The target is an IclR family transcriptional regulator from Gammaproteobacteria.

Target sequence: MKATQRGIQSVEVAGQILQTVVAQARPLTLKEIAELVDTPAAQVFTYLVSLTRVGLLKRNPFTQEFEPGPLSFRLGVAALHNLPKVREAMPVADELGRRLGLNVFLAVWSRHGPTVVRYIEHGMVLNIGFRLGTIMSLTRTATGRLFSAFQPQALCEEVIANQTFTRDSLDAFRSGQFQQDLTEIRAQRLSMALGYPTPSVSAFSAPIFDAEGRLLLALSVFSSATSFDEGRIAEVTEAIRLAADGLSAQP

Starting minibinder sequence: SLTREEKDDRRDALFRKYQAKEYREYEAAFKAGASEEELFGIFQRVQREFREALREEGLLFPFNYFFF

Co-folded model of the target and the binder:
């Protein structure tokens, strides 16, 4: 797919606004949206009028705040219908998280990288905005490194080249050490981040494959790093691998 | 006013600043015998401060981004 194909700029701007509303996970004012998309409020206003008319957003007439509207709800339901593996994985993930006392989530690939589509808190409460629609770093997270191991390398490099946040360079991704780490993840079918890149959190991720061996989902768990001694690590890695293997597609 | 590259450099500088802050505060608290809840609280507070610093400089992303 070529980046040079012509699109409609106003639809792409509307999409950016929608991404912003989803990412903040609370109602937003015109001013907040304009600041977040780095666009003058007068210009953003005209997009909000159209997005509200079509039902992608709705506006609270008392607060003047915007949030996802009924068309967005219907699109989400339709999208979930097209991801039957997510629906199948949810009760397995819930049982795993509950049994282990760990926060659990499912992530899929998107054009912006690994994206959370389900999150269930069975462990410590996380109050920093981890939620549906969160995008995971490809190189700095257990989940992202899992996707880096199993997605086509060119696709991962495209995402890294287009990221506006991190100094994760193509050089770092291509480095011998990182590529060796990915080889180990492929062999183990498990990605771990033990107290890294933050000392406070340890995370584990295991792949769910389709019948063609392509990565459909990551199943991930995390908690406070201090909760994981060697025995606990062994227990968690066995449990998550088994759950992910059981969810991988049957021919 | 800032180019995309300049914004990304500034975002990266803020990330490194707050990552270093988290490591320093975590190490100090761990040596002082802080509970698991207190250590996790440091992580969450520093992440909120980082996000607020990005917001104050107009450097927030249009999407939510995470490191683990």
């Amino acid at each position: 797919m070529k980046a040079t194909q012509r699109g409609i700029q106003s639809v792409e701007v509307a999409g950016q606004i929608l991404q912003t509303v989803v990412a903040q996970a609370r109602p937003l004012t015109l001013k907040e949206i304009a600041e977040l998309v780095d666009t003058p409020a007068a210009q953003v206003f005209t997009y909000l009028v159209s997005l509200t008319r079509v039902g992608l957003l709705k506006r609270n007439p008392f607060t003047q705040e915007f949030e996802p509207g009924p068309l967005s709800f219907r699109l989400g339901v339709a999208a979930l219908h097209n991801l039957p593996k997510v629906r199948e994985a949810m009760p397995v993930a819930d049982e795993l998280g509950r049994r282990l006392g760990l926060n659990v989530f499912l992530a899929v690939w998107s054009r912006h990288g690994p994206t959370v589509v389900r999150y269930i808190e069975h462990g410590m409460v996380l109050n920093i905005g981890f939620r549906l629609g969160t995008i995971m770093s490809l190189t700095r997270t257990a989940t992202g490194r899992l996707f880096s191991a199993f997605q086509p390398q060119a696709l991962c490099e495209e995402v890294i080249a287009n990221q506006t946040f991190t100094r994760d360079s193509l050089d770092a991704f291509r480095s011998g050490q990182f590529q060796q780490d990915l080889t180990e993840i492929r062999a183990q079918r498990l990605s771990m981040a033990l107290g890294y890149p933050t000392p406070s959190v340890s995370a584990f991720s295991a792949p769910i494959f389709d019948a063609e061996g392509r990565l459909l989902l990551a199943l991930s768990v995390f908690s406070s790093a201090t909760s994981f001694d060697e025995g606990r690590i062994a227990e968690v890695t066995e449990a998550i691998r088994l759950a992910a293997d059981g969810l991988s597609a049957q021919p | 006013s800032l180019t995309r590259e300049e914004k990304d450099d500034r975002r990266d500088a803020l990330f490194r600043k707050y990552q270093a802050k988290e490591y320093r505060e975590y190490e100090a608290a761990f040596k002082a015998g802080a509970s698991e809840e207190e250590l996790f609280g440091i992580f969450q507070r520093v992440q909120r401060e980082f996000r607020e610093a990005l917001r104050e400089e107009g450097l927030l992303f249009p999407f939510n981004y995470f490191f683990f």

All structures and binding changes described here were computed from modelled interfaces, and none was measured.

F15L/L39Y sharply lowered predicted binding relative to the starting design, which remained the incumbent, or best design so far. In the binder, F15 of helix 1 had rested against target R140, while L39 of helix 2 only grazed target S200 and T226. The variant could not be placed reliably on the target, so neither mutation could be singled out.

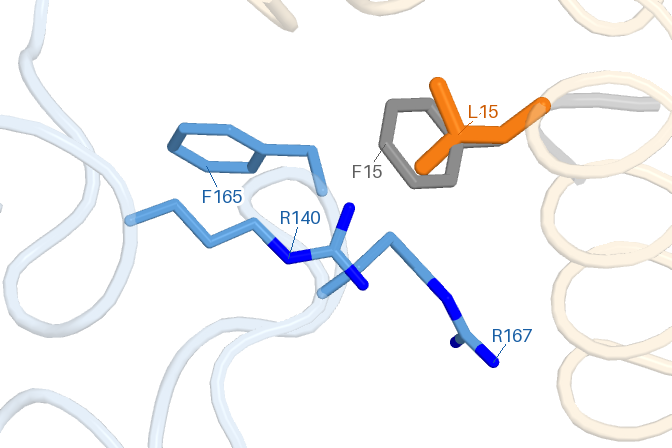
F15L near target R140, F165 and R167, with the old side chain gray, the new one orange and target residues blue. Throughout, dashed lines are the polar contacts of just the one model drawn; the text goes by what most predictions agree on, which may be fewer bonds.

Y65T left predicted binding about where it was. Y65, in the binder's C-terminal loop, had lain against target I135, S137, F165 and T166, and the smaller threonine reached only F165. Next door, F66 lost its backbone hydrogen bond to target S137, while F67 gained contact with that residue. The tyrosine ring appeared dispensable despite its broad footprint.

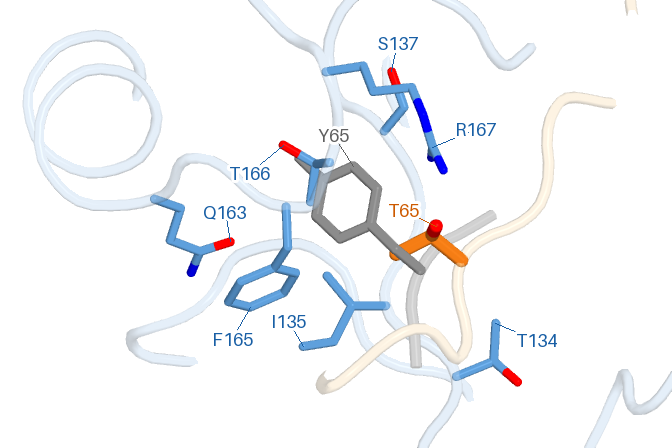
Y65T with target I135, S137, F165 and T166.

F68D was predicted to bind more weakly than the incumbent. The binder's terminal phenylalanine had nestled against target L126 and F222, whereas aspartate only brushed a largely nonpolar patch including target M136, V201 and F222. Stripping water from a carboxylate is costly, and these surroundings probably offered little in return.

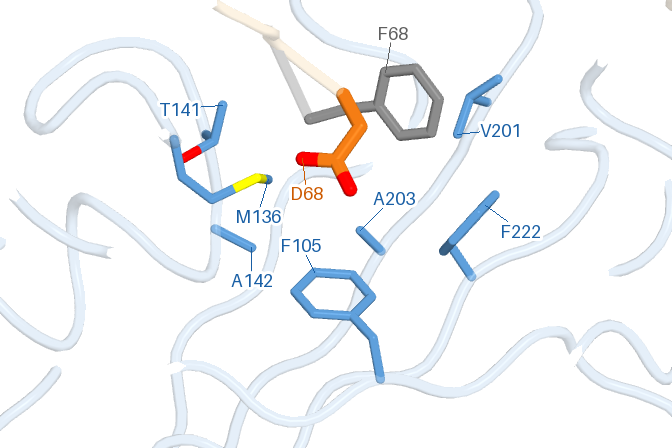
F68D with target M136, V201 and F222.

Variant R48T came out level in predicted affinity. Arginine at this helix 2 position had skimmed target N127 and I128, and threonine still skimmed I128. Elsewhere, binder D12 switched its salt bridge from target R167 to R140. So peripheral a side chain probably had little to lose by shortening.

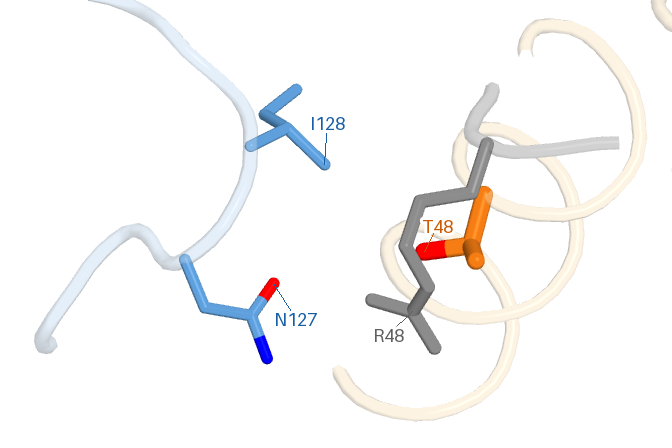
R48T beside target N127 and I128.

Within the binder, R4L/Y26E greatly decreased predicted affinity for the target. On helix 1, R4 had hydrogen-bonded to the backbone of target N162 and leaned on T164. Y26 had covered target P199 and S200 and hydrogen-bonded to the P199 backbone. Leucine cannot make arginine's side-chain bond, and glutamate is a poor substitute for a ring against proline. With no trustworthy model of the complex, however, either or both could have been responsible.

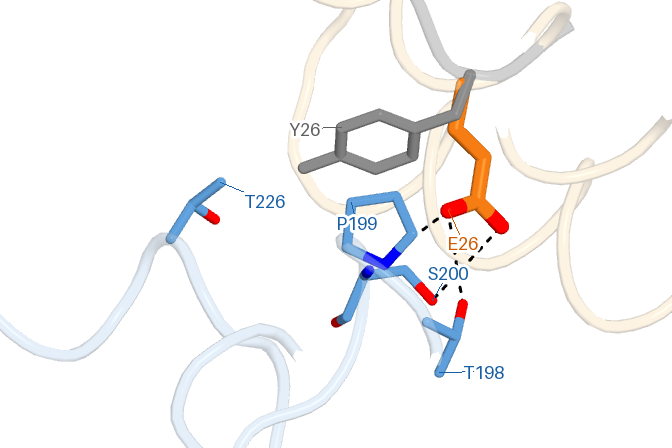
Y26E with target T198, P199, S200 and T226.

Relative to the incumbent, D9E did not appreciably alter the modelled association. Neither acid at this helix 1 position kept steady contact with the target, so an added methylene with the same charge had little to act on. Binder D12 lost its salt bridge to target R167 without evident cost.

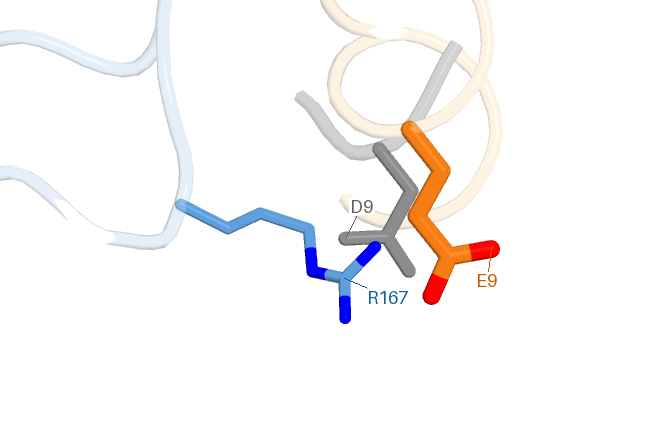
D9E and target R167.

F61Y/F63W kept predicted binding steady. In the binder's loop, Y61 retained phenylalanine's contact with target F165 but lost T164. W63 kept target I135 and extended to the target's Q19 and H112. Larger aromatics evidently fitted, but the extra reach brought the pair no net benefit.

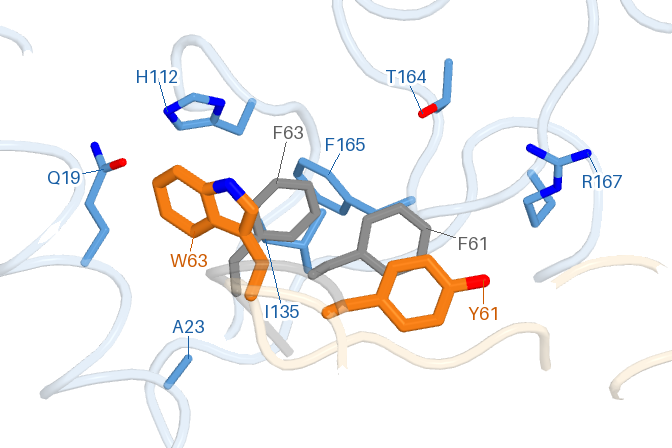
F61Y and F63W with target Q19, H112, I135, T164 and F165.

The predicted effect of F68H was to weaken binding. Histidine gave up the terminal phenylalanine's contacts with target L126 and F222 and lay only loosely near target M136, R140, T141, P197 and T198. Together with F68D, this suggested that a ring alone was insufficient and that the position needed a large hydrophobic side chain.

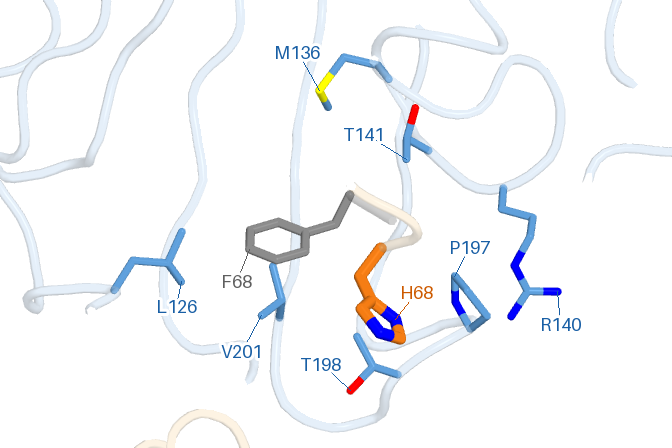
F68H with target L126, M136, P197 and T198.

L39Y alone gave weaker predicted binding than the incumbent. Tyrosine settled against target T226, which leucine had only grazed, but binder E36 lost contact with target M124. The bulkier ring may have disturbed the seating of helix 2. The loss was milder than with F15L/L39Y, hinting that F15L had added to the damage in that pairing.

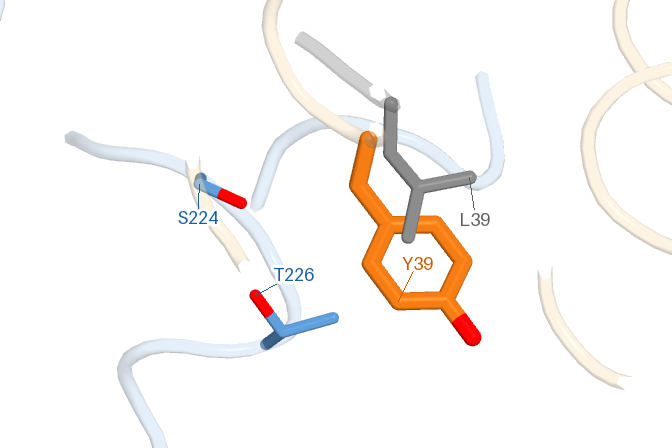
L39Y beside target S224 and T226.

Variant F61W/Y65Q roughly matched the incumbent in predicted affinity. In the loop, W61 stayed against target F165, lost T164 and gained a hydrogen bond from its backbone to the target's Q24. Q65 kept only glancing contacts with target I135, Q163, F165 and T166. As with Y65T, the binder seemed able to spare that tyrosine.

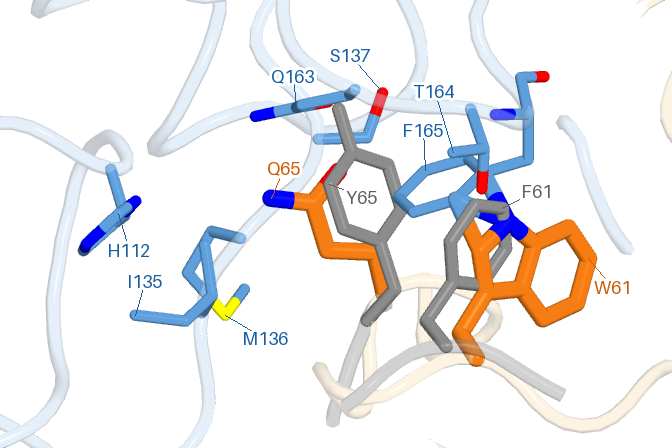
F61W and Y65Q with target I135, Q163, T164 and F165.

F15Q did not noticeably change the binder's computed affinity. Phenylalanine had rested on target R140, whereas glutamine lay along target R167 and hydrogen-bonded to it, and binder D12 lost its salt bridge there. An amide can accept a hydrogen bond from arginine, which may have compensated for the missing ring. Position 15 therefore did not strictly require an aromatic.

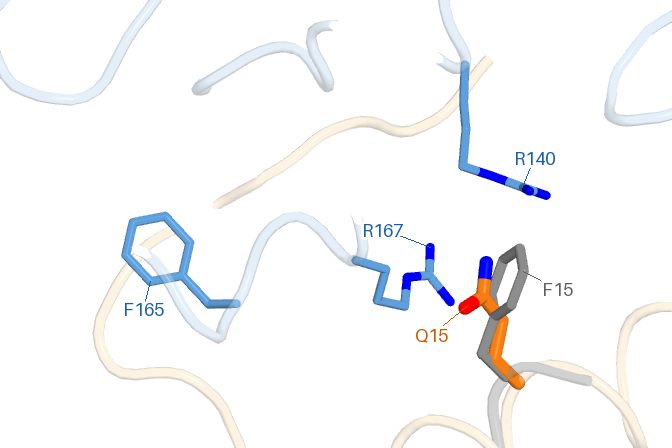
F15Q with target R140, F165 and R167.

Compared with the incumbent, Y23A/Q44D left the predicted association essentially unchanged. On helix 1, alanine lost tyrosine's hydrogen bond to the target P197 backbone and only skimmed P199. On helix 2, aspartate traded glutamine's bonds to the backbone of target V125 and N127, and its contact with I128, for contact and a hydrogen bond with N127. Binder R16 gained a salt bridge to target D168, but other helix 1 contacts disappeared, and the contacts did not readily explain the even result.

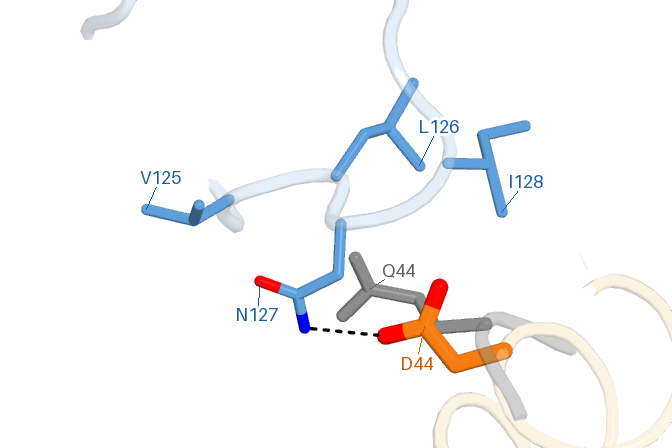
Q44D with target V125, L126, N127 and I128.

F61Y by itself held predicted binding steady. The loop residue again kept target F165 and lost T164, and the added hydroxyl found no partner on the target. Phenylalanine, tyrosine and tryptophan had now all met F165 from this position, suggesting that any of these rings could serve.

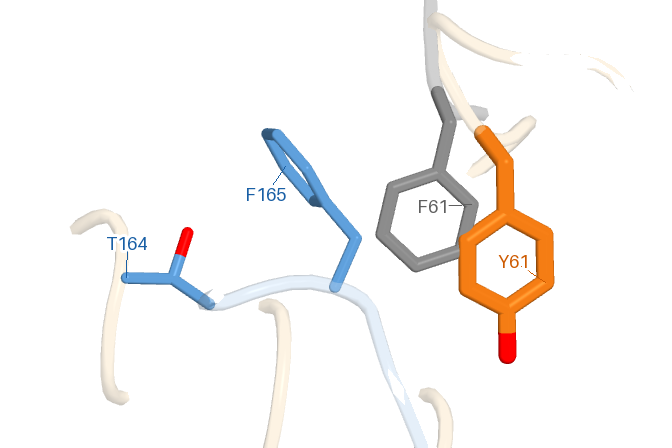
F61Y beside target T164 and F165.

Q47L strengthened predicted binding and became the new incumbent. Both side chains lay against target I128 from helix 2, but leucine offered this hydrophobic residue a nonpolar partner in place of an amide, a plausible source of the gain. Other contacts shifted too: binder F43 left target I128, R16 formed a salt bridge with target D168, and D12 lost its bridge to target R167 and sat near the like charge of D168.

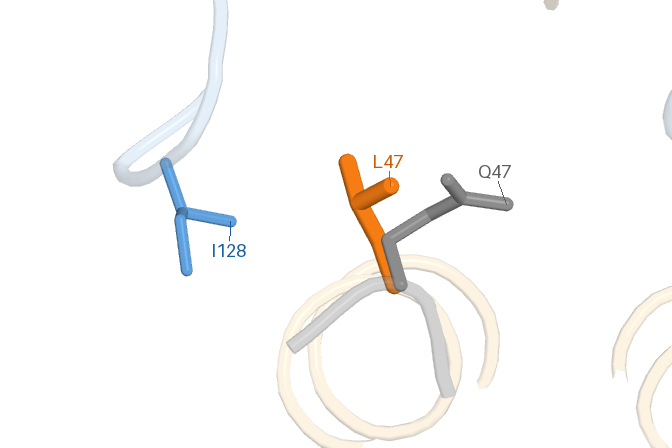
Q47L against target I128.

F66D/F67W, built on Q47L, was weaker than that incumbent in the predictions. In the loop, F66 had contacted target L126, F130, T134 and M136 while its backbone hydrogen-bonded to target I135 and S137. Aspartate kept only F130 and T134 and lost the backbone pairing. W67 met target T198, where F67 had met F165. A charge in a hydrophobic site was a likely cause, although the mutations were not separated.

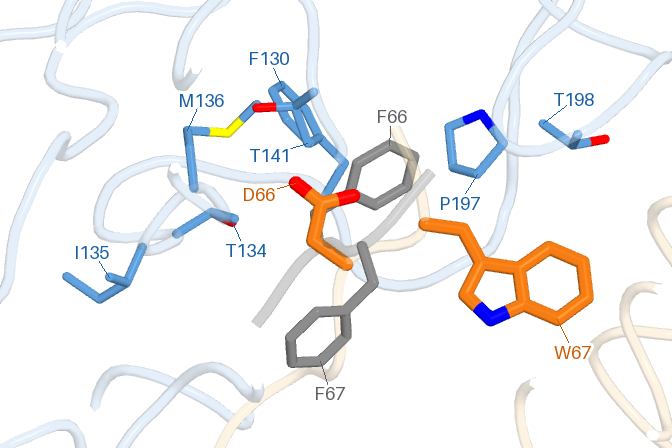
F66D and F67W with target F130, T134, I135, M136 and T198.

Variant F40M gained predicted affinity and took over as incumbent, retaining Q47L. Methionine on helix 2 touched the same target residues as phenylalanine: M124, L126 and S224. Its flexible, nonpolar chain may have let the helix settle better. Consistent with this, binder E36 gained a hydrogen bond to target T226, F43 moved from target L126 back to I128, and Q44 shifted a backbone-directed bond from target N127 to L126.

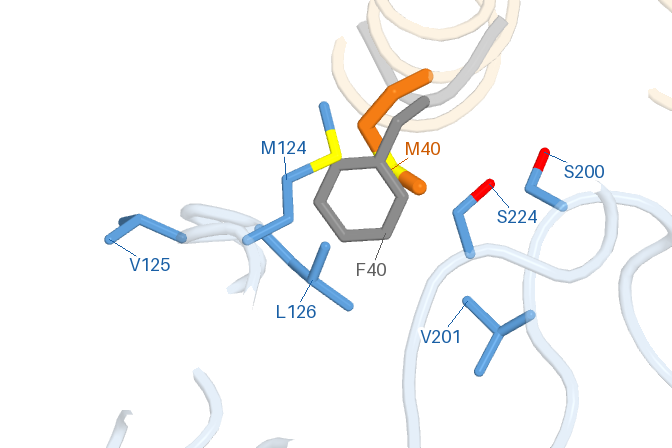
F40M with target M124, L126 and S224.

Added to F40M/Q47L, D12L/Y26H increased the binder's predicted affinity, and both mutations were carried forward. On helix 1, D12 had formed a salt bridge with target R140 but also sat against the negatively charged D168. Leucine removed both electrostatic interactions and lay against target F165 and D168, while binder D8 gained hydrogen bonds to target T164 and the F165 backbone. H26 kept tyrosine's contact with target P199 but lost S200. Relieving repulsion and covering F165 could explain the gain, but neither mutation was tested alone.

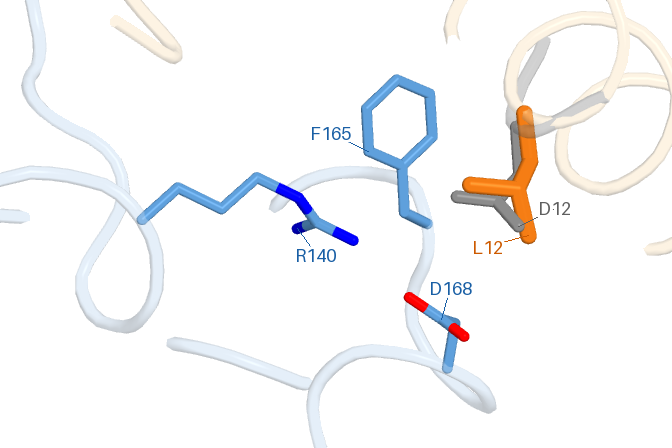
D12L with target R140, F165 and D168.

Relative to this incumbent, F43N weakened the modelled association and was not kept. From helix 2, F43 had spanned target I128, T198, S200 and V201. Asparagine hydrogen-bonded to T198 and touched S200 but left the hydrophobic I128 and V201. Binder E36 also lost its hydrogen bond to target S224, as did R51 to the target I128 backbone. The new polar bond apparently could not replace the ring's nonpolar coverage.

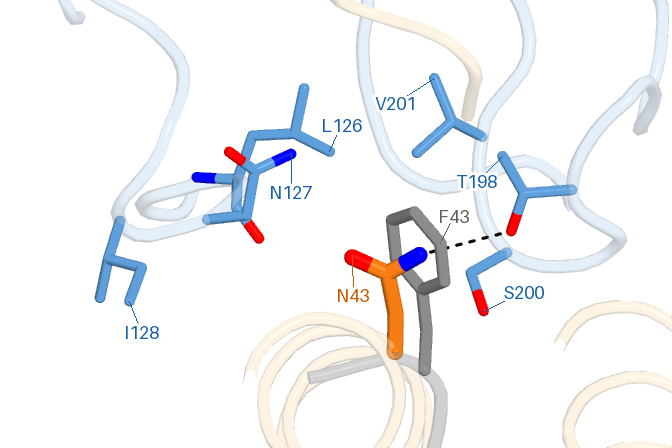
F43N with target I128, T198, S200 and V201.

The best design overall was D12L/Y26H/F40M/Q47L, which had a confidently modelled interface and was predicted to bind far better than the starting design.

Final sequence: SLTREEKDDRRLALFRKYQAKEYREHEAAFKAGASEEELMGIFQRVLREFREALREEGLLFPFNYFFF

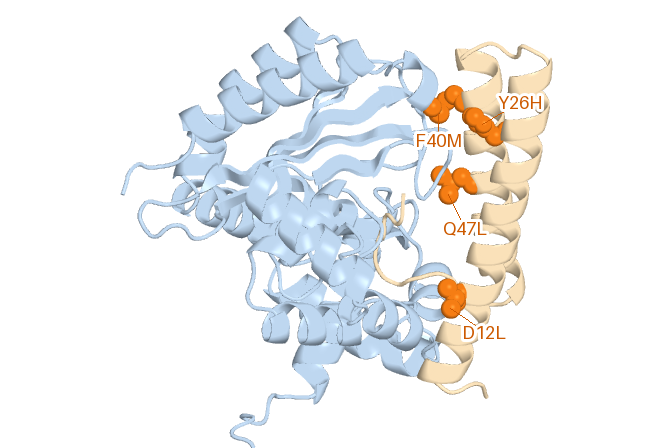
The final complex, with the target pale blue, the binder pale orange and side chains that differ from the start shown as orange spheres.

For this target, the predictions favored a hydrophobic face on binder helix 2: flexible methionine at 40 against target M124 and L126, phenylalanine at 43 across target I128 and V201, and leucine at 47 against target I128. In the loop, they favored phenylalanine at 68 and probably at 66, whose backbone paired with target I135 and S137. On helix 1, they favored leucine at 12 beside target F165 and D168 together with histidine at 26 against target P199.

Binder positions 9, 48, 61 and 65 tolerated the substitutions tried, and 15 accepted glutamine, while 23, 44 and 63 tolerated changes made in pairs. The predictions argued against polar or charged replacements at 43 and 68, tyrosine at 39, and the combinations F15L/L39Y, R4L/Y26E and F66D/F67W. Overall, they favored well-fitting nonpolar side chains on the target's hydrophobic patches over added bulk or an isolated new hydrogen bond.